Edits to a minibinder against a Marinilabiliaceae TIGR01777 family protein

The target surface considered here was a largely hydrophobic patch of helices, strands and loops, with a few basic side chains, on a TIGR01777 family protein from Marinilabiliaceae. All structures and changes in binding were computed, not measured.

Target sequence: MKVCLTGGTGFIGSRLSQLFKDNNIQVVHITRVDLKKGPKAIAQKVEGAGVVINLAGSPILKRWTEPNKQTIRDSRVETTKKLVEAILMVQNKPSMVMSASAVGIYDTVYEHDEFSDRLGKDFLASVCMEWEAALAPLLKTDIKLTVLRLGIVLDRQEGALAKMITPFKLGLGTVVGDGTQPFPCIHINDLLSAVWYILNHPKSSGIYNLVAPEMVSNHYFSKTLGKKLHRPVILRAYSFILKLLLGEGANALLKGQKVRPRRLLELGYPFQFPTIDSILQDLVIEKS

Starting sequence of the 64-residue binder: MLDVKDYTREEALKVFRALKKHLEDHEDDPDARRLLEFFLEAERQGKQIDVVDQWFKTIDYLSF

The predicted pose of the binder on its target:
Amino acid sequence: MKVCLTGGTGFIGSRLSQLFKDNNIQVVHITRVDLKKGPKAIAQKVEGAGVVINLAGSPILKRWTEPNKQTIRDSRVETTKKLVEAILMVQNKPSMVMSASAVGIYDTVYEHDEFSDRLGKDFLASVCMEWEAALAPLLKTDIKLTVLRLGIVLDRQEGALAKMITPFKLGLGTVVGDGTQPFPCIHINDLLSAVWYILNHPKSSGIYNLVAPEMVSNHYFSKTLGKKLHRPVILRAYSFILKLLLGEGANALLKGQKVRPRRLLELGYPFQFPTIDSILQDLVIEKS
Amino acid sequence: MLDVKDYTREEALKVFRALKKHLEDHEDDPDARRLLEFFLEAERQGKQIDVVDQWFKTIDYLSF
């Protein structure tokens, strides 16, 4: 079986590529060069693929100037449109497409599962809605479409947590805003194994929230991280400071979504790290 | 990914001044005092930019 992957050199994509390689599955990368060339170049790589996985997207935590917003949007929406056009061109179509999205699609008021229609009205929610909407032509095919609404992916060596460990050890542990906002997160190994579980489950199409089942606040996450590192968390990132530095982008940190992984639980997926304590125990405690 | 190198030294100093002004209006804010004291210690060591960079890594958790 051949798997085609966008975003394969990124944090999640490289780990997912290694998972497939370890299981003797061929991985073909759809590169930024392929995406620039357009759907015909992409189709040459997609032809005869069993599964296509779309993970491409640029970083979002930066000052949201109009050029930066355009890059955030286009790296997801235009990439996905080109990929879908390529999939529709090929003679031997994949049986499954898995495409990344984010829990940022949901509003910041209610608790959500995958069946919620309470979407946000902010920039990130609009990007996620356009990102998912770009997949619509696939709904007219027999291809199984899976949408992966990711939470904050936690890993020791890459991503947000990896960046936090050193400064937390230095006593710079910080609560963002008042810390009451939800912090929807998932251990990297649960992300990878959930993707694998969905791929191998015949009734698996549709939307999945990829978050740990324990819902926590930013304050609880930060204090738990500090506790695991044996450091007090005594600093605060005030909203006025974040707005000064990030502008509108500060809202991505100051608000959060309360999200449940209902479909993974109903599918019987056995979370290895269902709680923030278990996540941080595994990722943060040094193994000597 | 947030990179403090995208901020000028003047912008970093704006953070420091804004925090100091906040404490003038909110005298009983121990969290703000701790943050200010942390930045003042970094200034005494000549490490203000490095400390701001490390502090930002504690809040850079959006990764989709």

Each mutant was made from, and compared with, the best design so far, termed the parent sequence.

Taken together, A to E at position 18, V to I at position 51 and D to E at position 53 appeared binding-neutral in the prediction. These edits lay in helices 1 and 3. Neither the starting design nor the mutant could be placed reliably on the target, so contacts offered no explanation.

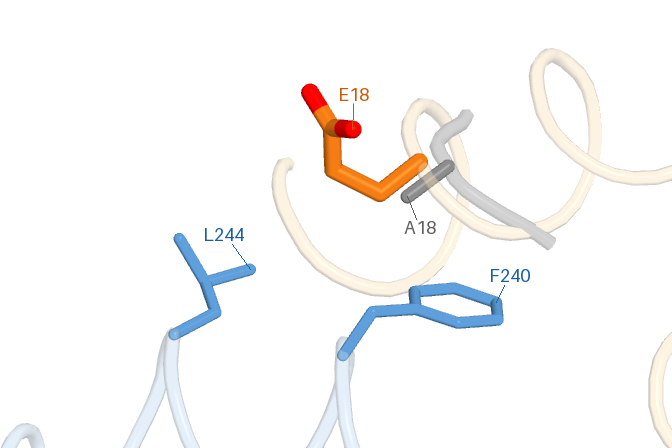
A to E at position 18 near target F240 and L244, with the old side chain gray, the new one orange and target residues blue. The close-ups each come from a single predicted structure, whose polar contacts are dashed; the text counts only contacts that most of the models share.

With Q to H at position 54 and F to L at position 64, predicted target engagement was comparable to that of the parent sequence. Altering helix 3 and the C-terminal residue left the binding mode unresolved.

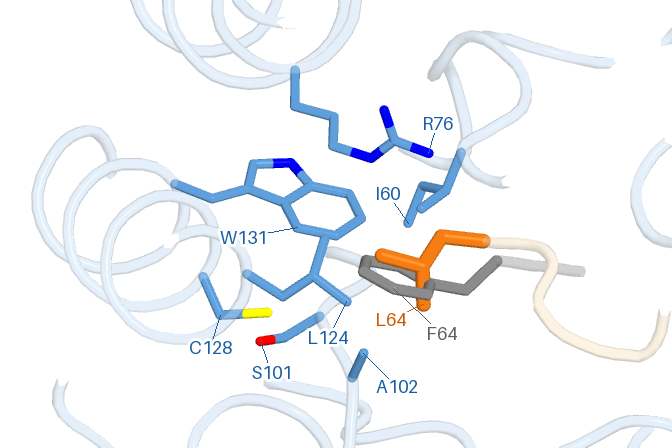
F to L at position 64, with target I60, R76, L124 and W131.

In the modelled complex, the mutant with V to W at position 15, W to N at position 55 and T to G at position 58 bound less favorably than the parent sequence. Glycine may have destabilized helix 3, but neither design gave trustworthy contacts to interpret.

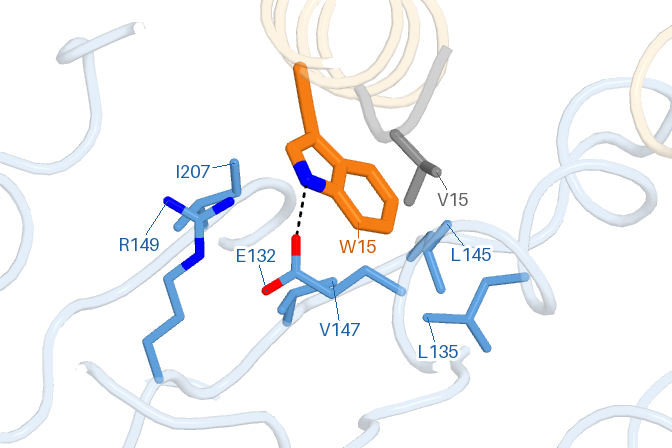
V to W at position 15, with the parent overlaid on the mutant's pose near target L135, L145 and V147.

D to N at position 29 and D to H at position 31 were predicted to favor complex formation greatly, and this mutant became the parent sequence. The binder now adopted a well-defined pose. Its H31, in helix 2, lay against target P232 and I234, while N29, in the preceding loop, grazed target I234. Removing two negative charges beside nonpolar residues plausibly made this edge easier to bury, although neither edit was tested alone.

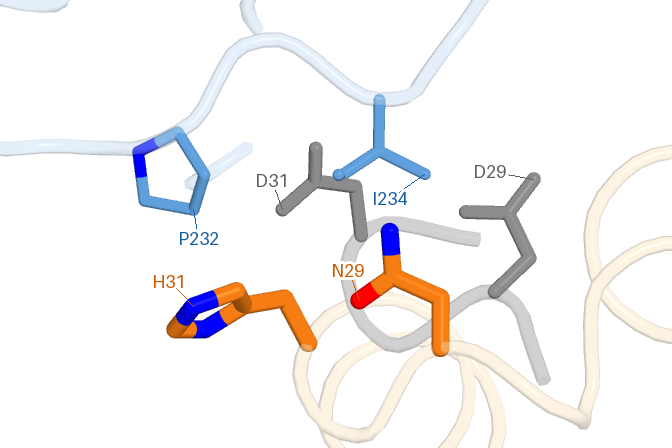
D to H at position 31 and D to N at position 29, with the earlier binder overlaid on the new pose near target P232 and I234.

As a group, L to I at position 2, A to E at position 18 and Q to E at position 48 appeared neutral for predicted binding and were not kept. Binder position 2 lost a marginal contact with target P59, and position 48 made no stable contact in either form. Both alanine and glutamate at position 18 rested on target F240 and I241.

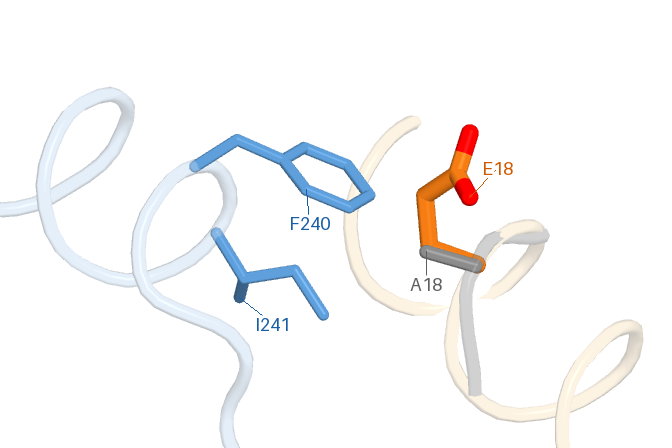
A to E at position 18, with target F240 and I241.

With K to S at position 5, A to L at position 12 and A to E at position 18, predicted engagement improved, and all three edits entered the parent sequence. Positions 5 and 12 had no stable target contact before or after, and position 18 kept its partners. Elsewhere, binder M1 and L2 gained backbone-to-backbone hydrogen bonds with target L61, and L2 settled against target L246. Binder E11 and F56 lost contact with target L244 and L246, respectively. The benefit may have come indirectly from a better-seated N-terminal loop, but no single edit could be credited.

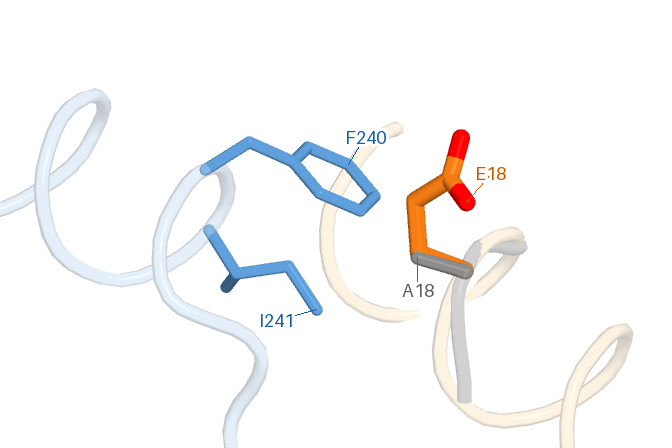
A to E at position 18, beside target F240 and I241.

The mutant with K to Y at position 57 and L to V at position 62 was computed to bind about as favorably as the parent sequence, which was retained. Tyrosine took over the lysine's contact with target K163, and valine still met target I60, A252 and L253, suggesting that a smaller aliphatic group sufficed. Binder L2 lost its hydrogen bond to target L61, and binder W55 its contact with target I241, at no evident net cost.

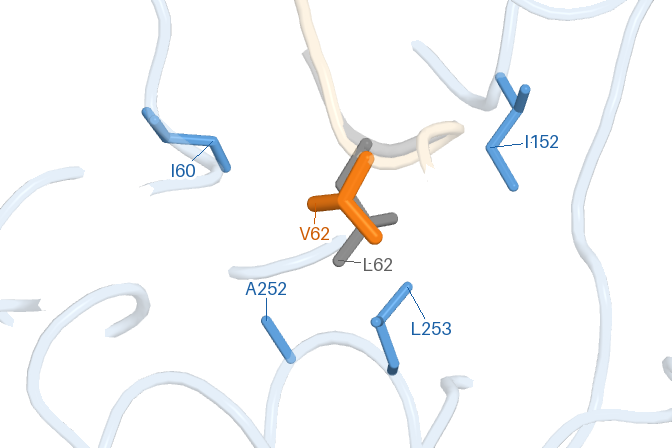
L to V at position 62, with target I60, A252 and L253.

L to Y at position 23 and L to K at position 62 likely disfavored complex formation, according to the model. Binder Y23, in helix 1, stayed on target L235, reached I234 and hydrogen-bonded to the G171 backbone. Binder K62 gained target L61 and a hydrogen bond to the A252 backbone but lost L253. Nearby, binder H31 left target I234 and binder D60 left target L61. The cost of placing a charge in a nonpolar site may have outweighed the new bonds.

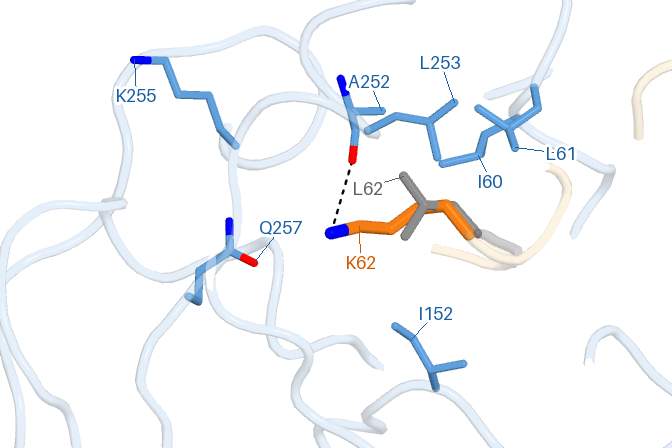
L to K at position 62, with target I60, L61, A252 and L253.

In combination, H to L at position 31, K to Y at position 57 and T to L at position 58 appeared to disfavor predicted binding strongly. The mutant could no longer be positioned with confidence. In the parent sequence, binder T58 fitted against target P167, F168 and L172 and hydrogen-bonded to T174, which the bulkier leucine side chain could not do. Because Y57 had been tolerated earlier, the loss of binder T58 or H31 was the likelier cause.

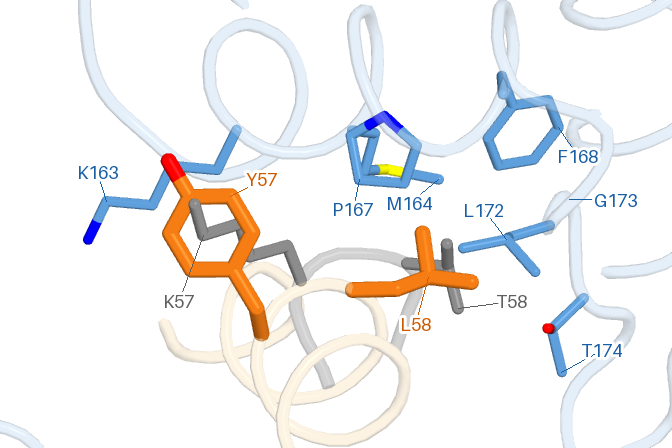
T to L at position 58 and K to Y at position 57, with target K163, P167, F168, L172 and T174.

With Y to F at position 7, E to A at position 18 and N to D at position 29, predicted engagement fell far below that of the parent sequence. Binder F7 kept its packing on target L245 but lost the tyrosine's hydrogen bond to that backbone and its contact with target R63. Binder A18 no longer reached target I241, and the N-terminal bonds to target L61 disappeared. New interactions, including a hydrogen bond from binder D29 to target Y238 and a salt bridge from binder D6 to target K62, apparently did not compensate.

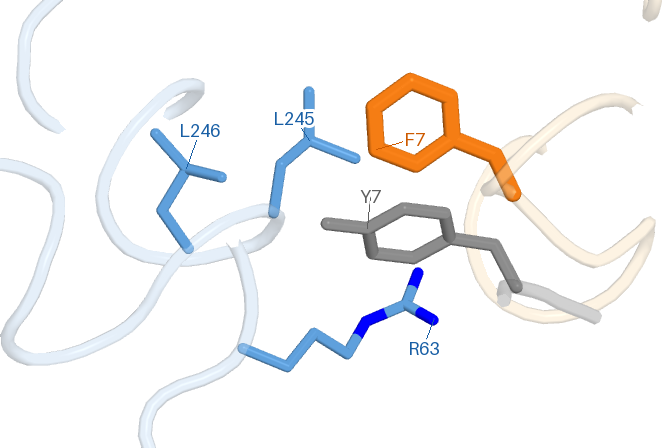
Y to F at position 7, with target R63, L245 and L246.

In the modelled complex, the mutant with L to V at position 19 and D to G at position 60 bound much less favorably than the parent sequence. Binder V19 still touched target L235, but G60 only brushed target L61 and A160, whereas aspartate had packed against L61. Binder M1 and L2 also lost their bonds to that residue. Glycine may have loosened the C-terminal loop, although valine, a poorer helix former, could have contributed.

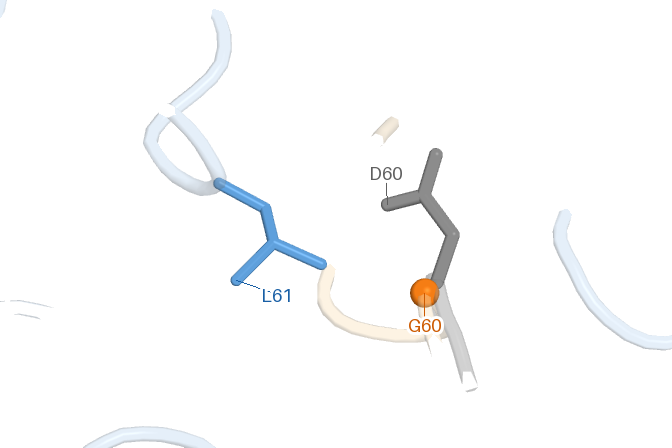
D to G at position 60, with target L61.

H to Y at position 22 and Y to F at position 61 were predicted to leave complex formation essentially unaffected and were not carried forward. Binder Y22 remained against target L235, R236 and Y238 without the histidine's hydrogen bonds to I234 and Y238. Binder F61 still filled the pocket of target I152, M164, V176, F183 and L253 without the tyrosine's bond to N218. Ring packing thus seemed to matter more than these hydrogen bonds.

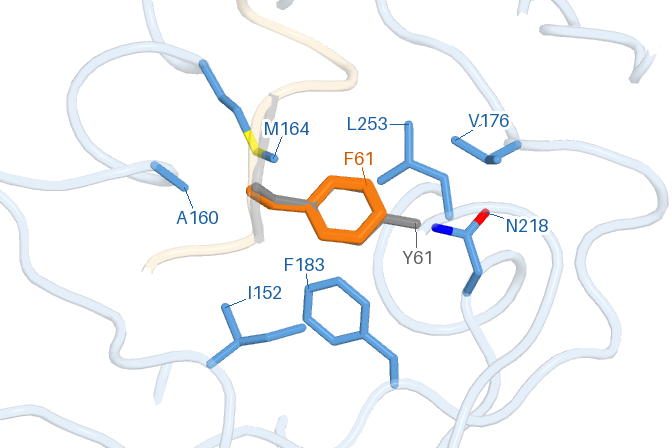
Y to F at position 61, with target I152, M164, V176, F183, N218 and L253.

Taken together, W to Y at position 55 and Y to L at position 61 appeared to disfavor binding in the prediction. Binder Y55 gained target L235 and a bond to the R236 backbone, but lost I241, L245 and the hydrogen bond to T174. Leucine at binder position 61 retained only target M164 and F183. Both smaller side chains probably filled their hydrophobic sites less completely.

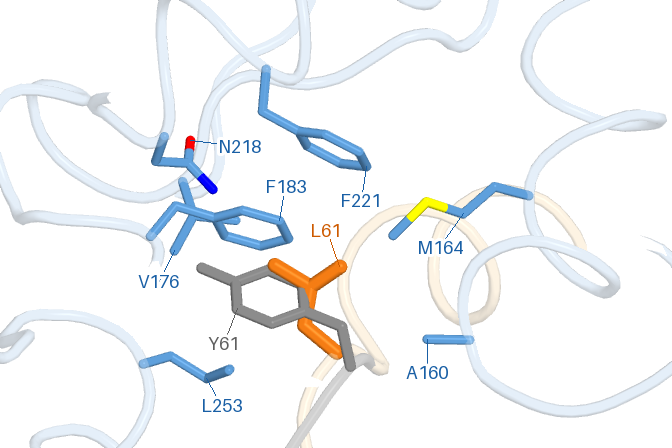
Y to L at position 61, with target M164, V176, F183, N218 and L253.

With L to K at position 19, A to I at position 32 and Q to D at position 54, predicted engagement was greatly reduced. No reliable pose remained. In the parent sequence, binder L19 and Q54 lay on target L235 and L170, respectively, and binder A32 skimmed target I234. New charges against these leucines, or crowding at position 32, could have been responsible.

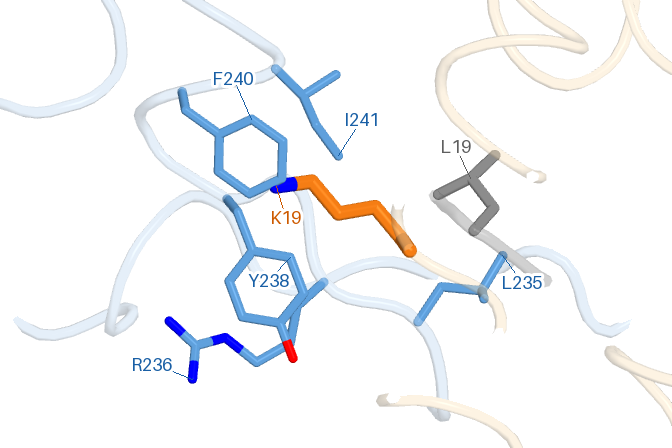
L to K at position 19, with the mutant overlaid on the parent's pose near target L235, Y238 and I241.

The best design carried K to S at position 5, A to L at position 12, A to E at position 18, D to N at position 29 and D to H at position 31. It had a confidently modelled interface and was predicted to bind far better than the starting design.

Final sequence: MLDVSDYTREELLKVFRELKKHLEDHEDNPHARRLLEFFLEAERQGKQIDVVDQWFKTIDYLSF

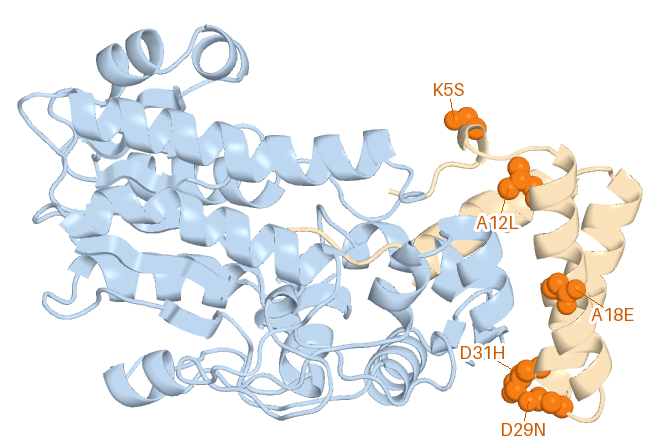
The final complex, with the target pale blue, the binder pale orange and side chains that differ from the start as orange spheres.

Overall, the predictions favored broad nonpolar packing, although the evidence for each position came from combined edits. At the center, they favored an aromatic ring at binder position 61, tryptophan at 55, a small hydrogen-bonding threonine at 58 and an aliphatic residue at 62. Binder F64 occupied a further site around target I60, L124 and W131. Toward the edges, they favored leucine at binder position 19, a ring at 22, uncharged residues at 29 and 31, tyrosine at 7 and an N-terminal backbone paired with target L61. They argued against charges at binder positions 19, 54 and 62, glycine at 60, and smaller side chains at 55 and 61 together. Extra hydrogen bonds did not reliably offset lost packing.